The surface we are looking at is a patch of strands and loops, where oily side chains sit among charged ones. It belongs to our target, dTDP-4-dehydrorhamnose 3,5-epimerase from a Euryarchaeota archaeon, and our binder is a small protein of 64 residues. All the structures and outcomes here are computational predictions, plausible but never measured in an experiment.

Here is the target: MIAGTIIRPLKRLVDERGSLMEMMRLDWSDVFKSVPMSYVSMSYPGVIRAWHAHPRTKQRDSFVVPSGMIKAVVYDEATREVNEHILGEENPVLLSFDGTKWHGFKCLGTKPCLLINFPDKMYDYANPDEARRPFNDPAIPYNWDIVMK

And here is the starting binder: DREYVVFTLETKKGLVVFFIDFFPGMKDRLKEYVRENYGEEDAEKAAKHFDYFFENNGFFSISS

Backbone model:
């Protein structure tokens, strides 16, 4: 597993009145030292949002997917290691990783996915720390298509 | 369709962010959980914050 990756199981508590889940606690000190902001993104089925990196600020990202399912992928270019993580309603985890590594996700299944990120850096709208490469960049040894044989 | 609430609460143990499915009785469910894990003071704060949010934002269901 790529260095700096933490997977924390989450608990969705369900009863006849509804459900609730803690997505983030600041006292999870193995994951968080600060969380200056949060954002939510919604993606339709099959949408790919990749590849991103945060080389200047060295932002750590922490993903929770409370609705829908995603395949999140982290790529370490120095080692060429690729890690895949399937998370969402049917596997509720917080995925935390070194955001200097190339990363992205694909919305799986037939319903939209909600991804909430708890980054450890404030987004600077005047000077965003967002490096980008095409999702199908041939230099990255990863294919987003699901292959079943 | 399902409705949800992303609910932020500053507790004696620090900041906590919840994802809560919006069902009848979810206020009581949240209050019970917060009382058990964070204590009565935070539970009452959560209940008051829930009432303020609900009363002032006018949630409505579009699933019917």
């Amino acid at each position: 597993m790529i260095a700096g990756t933490i997977i924390r199981p989450l608990k969705r508590l369900v009863d006849e009145r509804g459900s609730l889940m803690e997505m983030m606690r600041l006292d999870w000190s193995d994951v968080f030292k600060s969380v200056p902001m949060s954002y939510v993104s919604m993606s339709y089925p099959g949408v790919i949002r990749a590849w991103h990196a945060h080389p200047r600020t060295k932002q750590r990202d922490s993903f929770v997917v409370p609705s829908g399912m995603i395949k999140a992928v982290v790529y370490d270019e120095a080692t060429r290691e690729v890690n895949e993580h399937i998370l969402g309603e049917e596997n509720p985890v917080l995925l935390s990783f070194d955001g200097t590594k190339w990363h992205g996700f694909k919305c799986l299944g037939t319903k939209p996915c909600l991804l909430i990120n708890f980054p450890d850096k404030m987004y600077d709208y005047a000077n965003p720390d967002e490096a980008r490469r095409p999702f199908n960049d041939p230099a990255i040894p990863y294919n987003w298509d699901i292959v079943m044989k | 369709d399902r409705e949800y609430v992303v609910f932020t609460l500053e507790t004696k143990k620090g900041l906590v962010v919840f994802f809560i499915d919006f069902f009848p009785g979810m206020k009581d469910r949240l209050k019970e959980y917060v009382r058990e894990n964070y204590g009565e003071e935070d539970a009452e704060k959560a209940a008051k914050h829930f009432d303020y949010f609900f009363e002032n934002n006018g949630f409505f269901s579009i699933s019917s």

Mutations are always in the binder, and each mutant is compared with the best design so far, which we call the template. The model cannot place the starting binder on the target with any confidence.

We begin with Phe18→Arg, in the binder's second strand, and Tyr33→Leu, in its first helix. Neither old residue has contacts we can trust. The calculation disfavors the pair, and the binder still has no reliable position, so we have no structural explanation.

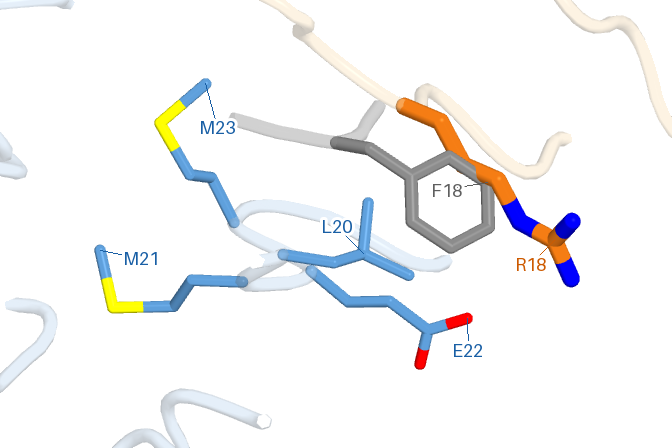
Phe18→Arg beside the target's Leu20, Met21, Glu22 and Met23, with the old side chain gray, the new one orange and target residues blue. These views use one predicted model apiece and draw its polar contacts as dashes; only those that persist from model to model count as bonds in the text.

Next come Val17→His and Phe19→Tyr in the second strand, with Tyr33→Asn, again at positions with no known partners. Predicted binding is reduced, and the placement stays uncertain. All three add polarity, which may be a drawback, but we cannot separate them.

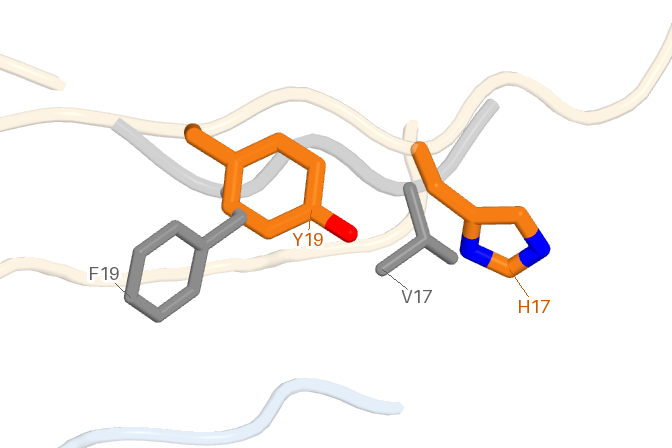
Val17→His and Phe19→Tyr, with the old binder overlaid on the new pose and no target residue near enough to draw.

At the same two strand positions, we now try the hydrophobic Val17→Ile and Phe19→Leu. Predicted binding is essentially unchanged. No dependable arrangement emerges, and the starting design remains the template.

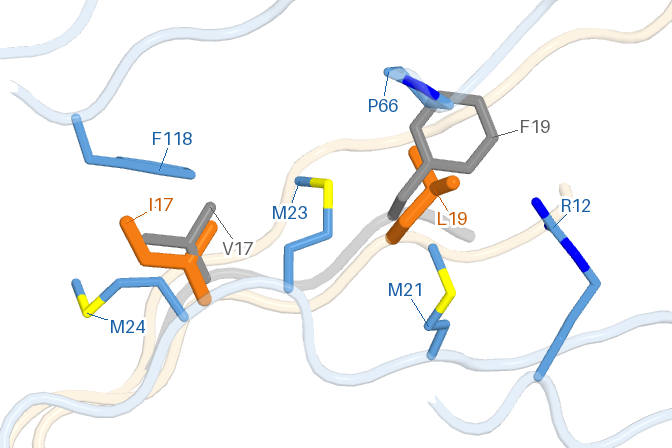
Phe19→Leu and Val17→Ile, with the target's Arg12, Met21, Met23, Met24, Pro66 and Phe118.

Val6→Ile adds one carbon to a first-strand residue whose partners are also unknown. The modelled interface improves, and the binder now takes a definite position, with Ile6 resting against the target's Met23 and Ile116. Isoleucine keeps the branched shape that suits a strand, and its extra reach probably helps fill this hydrophobic spot. This mutant becomes the template.

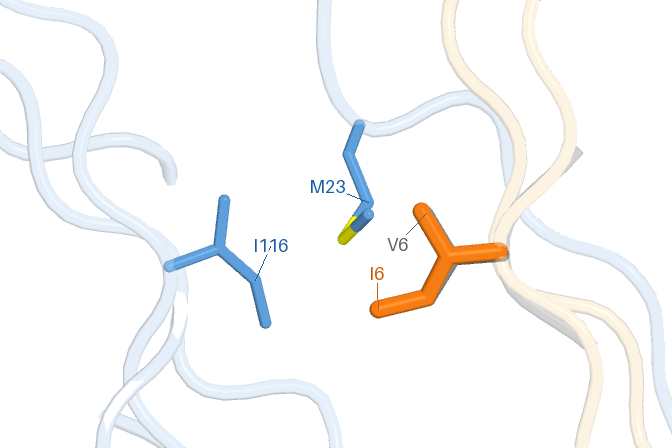
Val6→Ile, with the target's Met23 and Ile116.

Now take Phe18→Tyr, Tyr33→Leu and Tyr38→Arg. Phe18 lies against the target's Leu20 and Glu22. Tyr33 touches both, plus the target's Leu13, and hydrogen-bonds to Glu22. Tyr38, in the same helix, hydrogen-bonds to the target's Glu22 and Arg25 and leans on the latter.

The calculation has no real preference, so we keep the template. Tyr18 retains the ring's contacts, Leu33 touches only Leu20, and Arg38 finds no lasting partner. Elsewhere, the binder's Arg29 loses a salt bridge, while its Lys13 trades a like-charged neighbor, the target's Arg25, for contact with Asp27. Either these changes offset each other or the tyrosines' hydrogen bonds are dispensable.

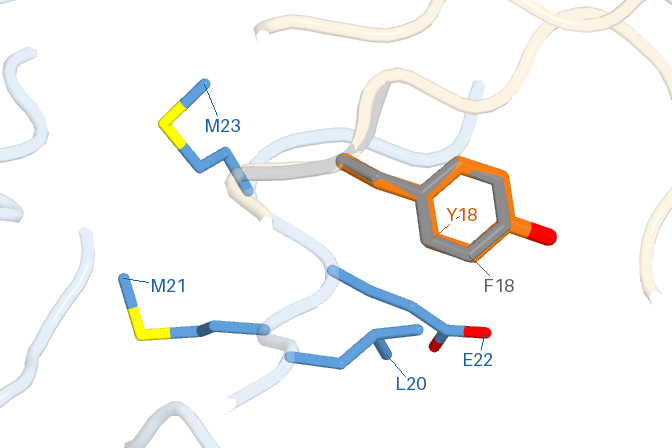
Phe18→Tyr, with the target's Leu20, Met21, Glu22 and Met23.

Our next mutant combines Ile6→Leu, Phe23→Gln and Tyr38→Lys. We have met the partners of Ile6 and Tyr38; Phe23, in a binder loop, covers the target's Arg17 and Gly18. The modelled interface deteriorates sharply, and the binder's position becomes uncertain again. Leucine branches differently from isoleucine and may fit poorly, but with three contact sites altered, that is only one possibility.

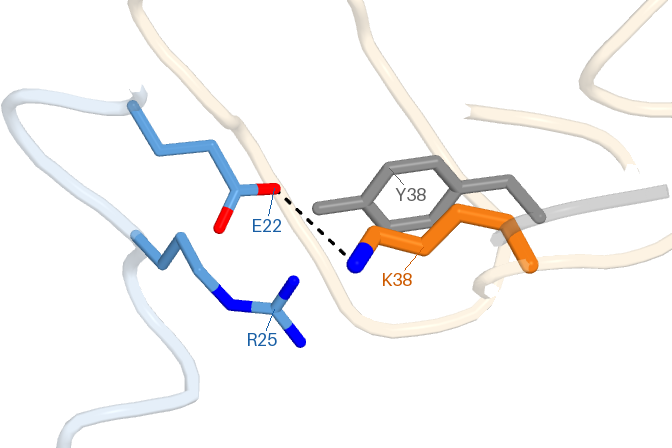
Tyr38→Lys, with the target's Glu22 and Arg25.

Back on the second strand, we make Phe18→Trp, Ile20→Thr and Asp21→Ser. Phe18 and Ile20 both touch the target's Leu20, while Asp21 hydrogen-bonds to the target's Ser19, including backbone to backbone. This set is predicted to destabilize the complex severely, leaving no trustworthy contacts. A bulkier ring, a more polar neighbor for Leu20 and a shorter side chain at Ser19 could each contribute.

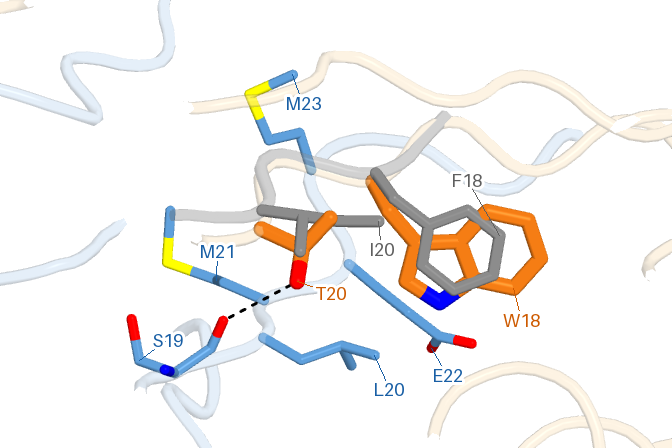
Phe18→Trp and Ile20→Thr, with the target's Ser19 through Met23.

Consider Ile6→Val with Tyr33→Gln. These replace the side chain on the target's Met23 and Ile116 and the ring on its Leu13, Leu20 and Glu22. Predicted binding is greatly reduced, and the model no longer settles on a placement. That fits what we saw with valine at the start, although the glutamine may share responsibility.

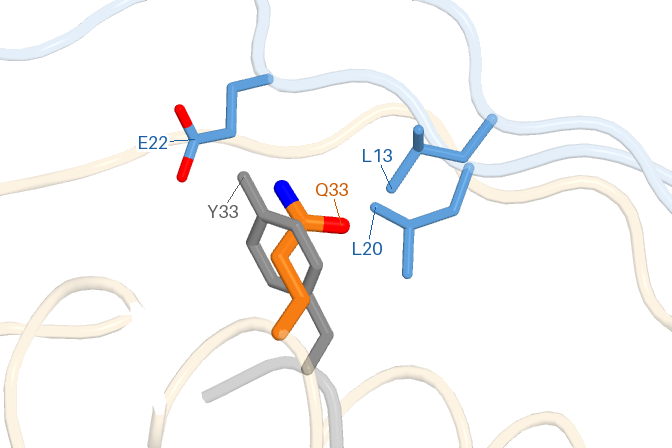
Tyr33→Gln, with the target's Leu13, Leu20 and Glu22.

We turn to Asp1→Met, Phe23→Met and Arg29→Phe. Asp1 has no steady partner, and Phe23 sits on the target's Arg17 and Gly18. Arg29, in the first helix, forms a salt bridge with the target's Asp15 but also lies near the positive Arg17.

The calculation favors this mutant, and all three mutations enter the template. Phe29 spreads across the target's Leu13, Asp15, Arg17, Ser19 and Leu20. The binder's Met23 keeps contact with Arg17, its Met26 now reaches Arg17 and Gly18, and Met1 stays free. Broad packing and relief of charge repulsion plausibly outweigh the lost salt bridges, at position 29 and between the binder's Arg2 and the target's Glu89. Still, Phe29 did not arrive alone.

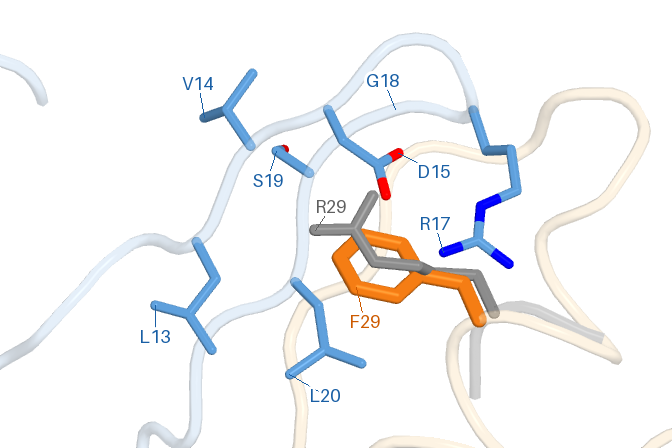
Arg29→Phe, with the target's Leu13, Val14, Asp15 and Arg17 through Leu20.

Then we have Val16→Ile and Phe29→Met. Val16, on the second strand, touches the target's Glu22 and Arg25, and Phe29 has the five partners just described. Here the modelled interface deteriorates badly, and the binder has no reliable position. A flexible methionine may not substitute for a flat ring, or isoleucine may crowd its site.

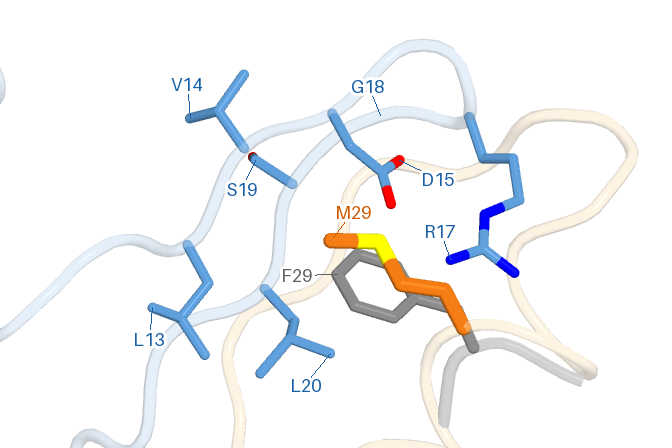
Phe29→Met, with the target's Leu13, Val14, Asp15 and Arg17 through Leu20.

Phe29→Leu replaces that same ring, accompanied by Leu9→Phe at a first-strand position with no steady target contact. The pair is disfavored by the calculation. Phe9 gains nothing, and Leu29 holds the target's Arg17, Ser19 and Leu20 but misses Leu13 and Asp15. The binder's Met26 also loses its contacts. Leucine appears too small to span this loop.

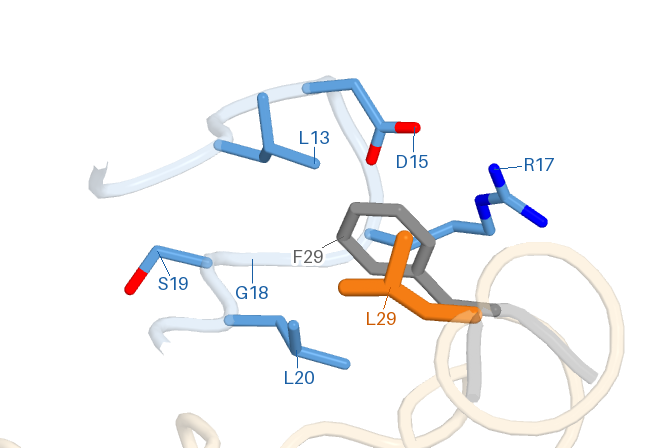
Phe29→Leu, with the target's Leu13, Asp15 and Arg17 through Leu20.

Now pair Phe29→Leu with Met23→Phe, where the methionine touches the target's Arg17. Predicted binding is reduced. Phe23 regains the target's Gly18, and the binder's Arg2 hydrogen-bonds to the backbone of the target's Pro66, but Leu29 and Met26 lose the same contacts as before. Two mutants with different companion mutations now point to the value of the ring at position 29.

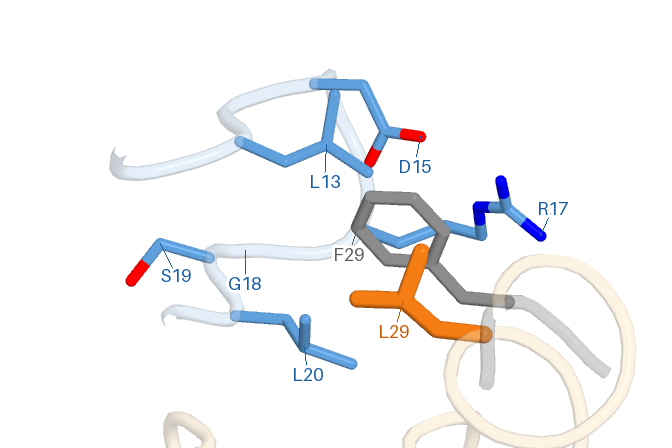
Phe29→Leu in the mutant carrying Met23→Phe, with the target's Leu13, Asp15 and Arg17 through Leu20.

Next are Phe19→Ile and Glu32→Trp. Phe19 pairs its backbone with the target's Met21 and lays its ring on the target's Met23 and Pro66. Glu32, in the first helix, makes a salt bridge to the target's Arg17.

Together they are predicted to destabilize the complex. Ile19 keeps those contacts and adds packing against Met21, whereas Trp32 finds no steady partner, and the binder's Leu30 leaves the target's Leu20. The missing salt bridge is a likely cause, though the shape at position 19 may also matter.

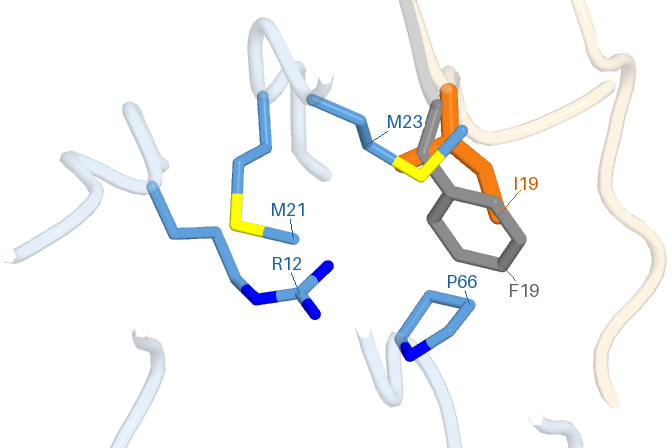
Phe19→Ile, with the target's Arg12, Met21, Met23 and Pro66.

We move to Asp21→Glu and Met26→Ala. Asp21 hydrogen-bonds to the target's Ser19, and Met26, early in the first helix, rests on the target's Arg17 and Gly18. Predicted binding is improved, and both mutations are carried forward.

Glu21 keeps the hydrogen bonds, adds one to the backbone of Ser19, and packs against Gly18 and Ser19. Ala26 only grazes Arg17, while the binder's Met23 now reaches Gly18. The longer acid may fit better, and the alanine may make room for its neighbors.

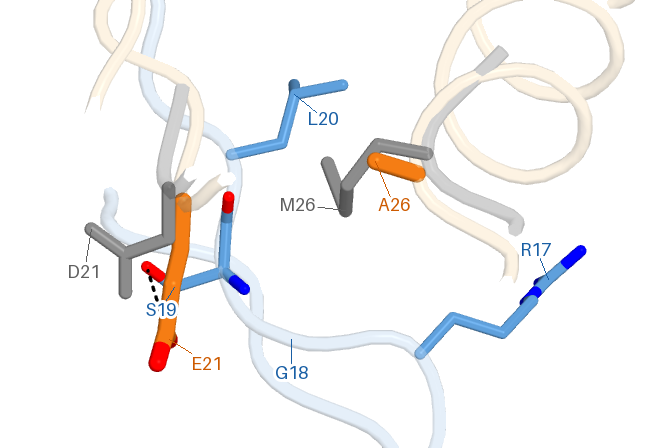
Asp21→Glu and Met26→Ala, with the target's Arg17, Gly18, Ser19 and Leu20.

Just next door is Gly25→Ala, at a loop residue that only brushes the target's Arg17. The calculation strongly disfavors it. Ala25 packs on Arg17, and the binder's Tyr4 and Ile20 pick up the target's Leu114 and Leu20, respectively. On the other hand, Glu21 loses the target's Gly18, and the binder's Arg2 approaches the target's like-charged Lys111. These shifts hardly explain so large an effect. Perhaps the turn needs backbone angles that only glycine adopts easily.

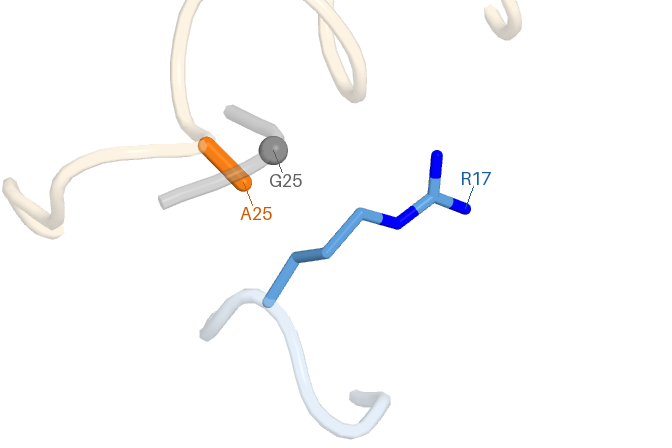
Gly25→Ala, with the target's Arg17.

Now we make Tyr33→His and Lys48→Glu. Tyr33 touches the target's Leu13, Leu20 and Glu22, hydrogen-bonding to the last, while Lys48, in the second helix, has no steady target contact. This mutant is predicted to stabilize the complex, and it becomes the template.

His33 keeps the packing on Leu20 and the hydrogen bond to Glu22, and Glu48 remains unengaged. With no contacts gained, the reason is unclear. A compact ring may sit more comfortably, or the charge reversal may act indirectly.

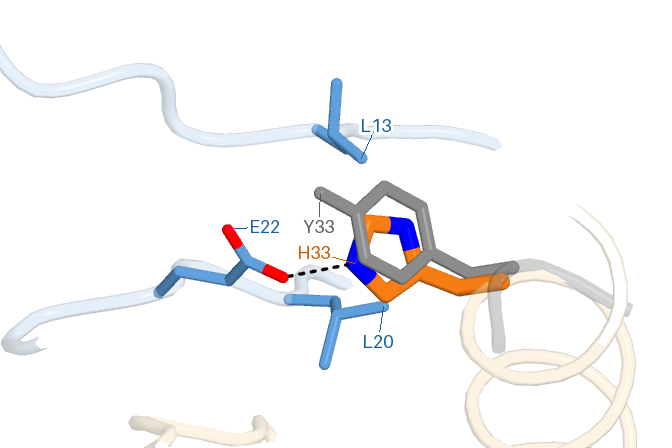
Tyr33→His, with the target's Leu13, Leu20 and Glu22.

Take Val5→Ile, Glu32→Asp and Phe59→Ile. Val5, in the first strand, and Phe59, in a loop, have no steady partners, while Glu32 bridges to the target's Arg17. Predicted binding is about the same, so the template stands. Asp32 preserves the salt bridge, neither new isoleucine engages the target, and the binder's Ile62 picks up the target's Ser67. Either acid seems to serve at position 32.

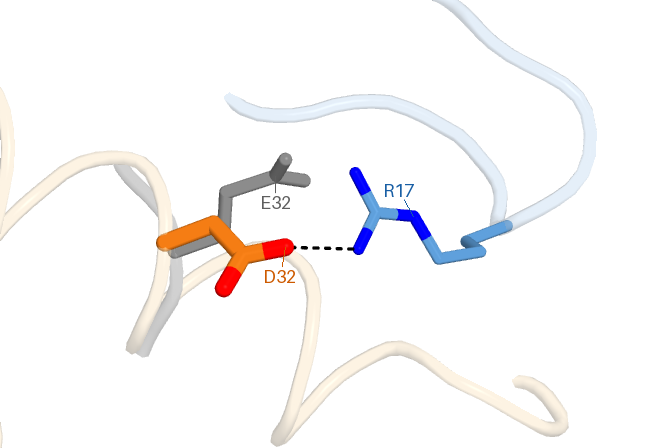
Glu32→Asp, with the target's Arg17.

Our best design therefore carries Asp1→Met, Val6→Ile, Asp21→Glu, Phe23→Met, Met26→Ala, Arg29→Phe, Tyr33→His and Lys48→Glu. The calculation favors it by a wide margin over the start and models its interface with confidence.

Its sequence is: MREYVIFTLETKKGLVVFFIEFMPGAKDFLKEHVRENYGEEDAEKAAEHFDYFFENNGFFSISS

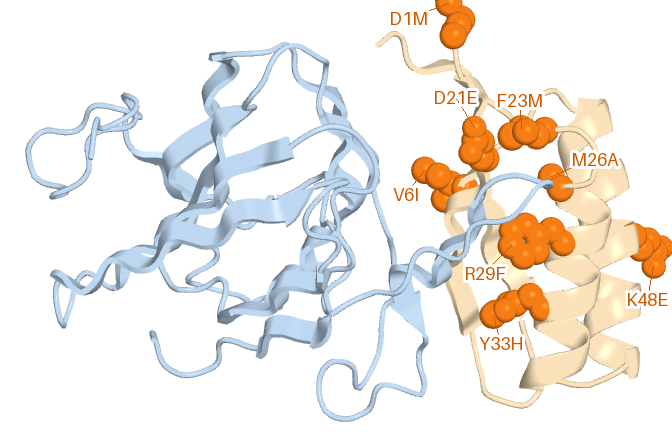
The final complex, with the target pale blue, the binder pale orange and side chains that differ from the start as orange spheres.

So what does this target want? The predictions favor a binder strand that pairs backbone to backbone with it: the binder's Leu15, Val17, Phe19 and Glu21 run along the target from Leu26 back to Ser19. Around that pairing they favor hydrophobic packing, with the binder's Ile6 on the target's Met23 and Ile116, Phe19 on its Met23, Pro66 and Leu114, and Phe18 and Ile20 on its Leu20.

At the target's loop around Arg17, they favor a broad aromatic ring at binder position 29, an acid at 32, and glutamate at 21 together with a small residue at 26. Histidine at 33 suits the target's Leu20 and Glu22, although its hydrogen bond may not be essential.

The clearest thing to avoid is replacing the binder's Gly25, where even alanine is strongly disfavored. With less certainty, because those mutations came in groups, the predictions also argue against valine or leucine at position 6, leucine or methionine at 29, giving up the acid at 32, and making the strand's hydrophobic side chains more polar.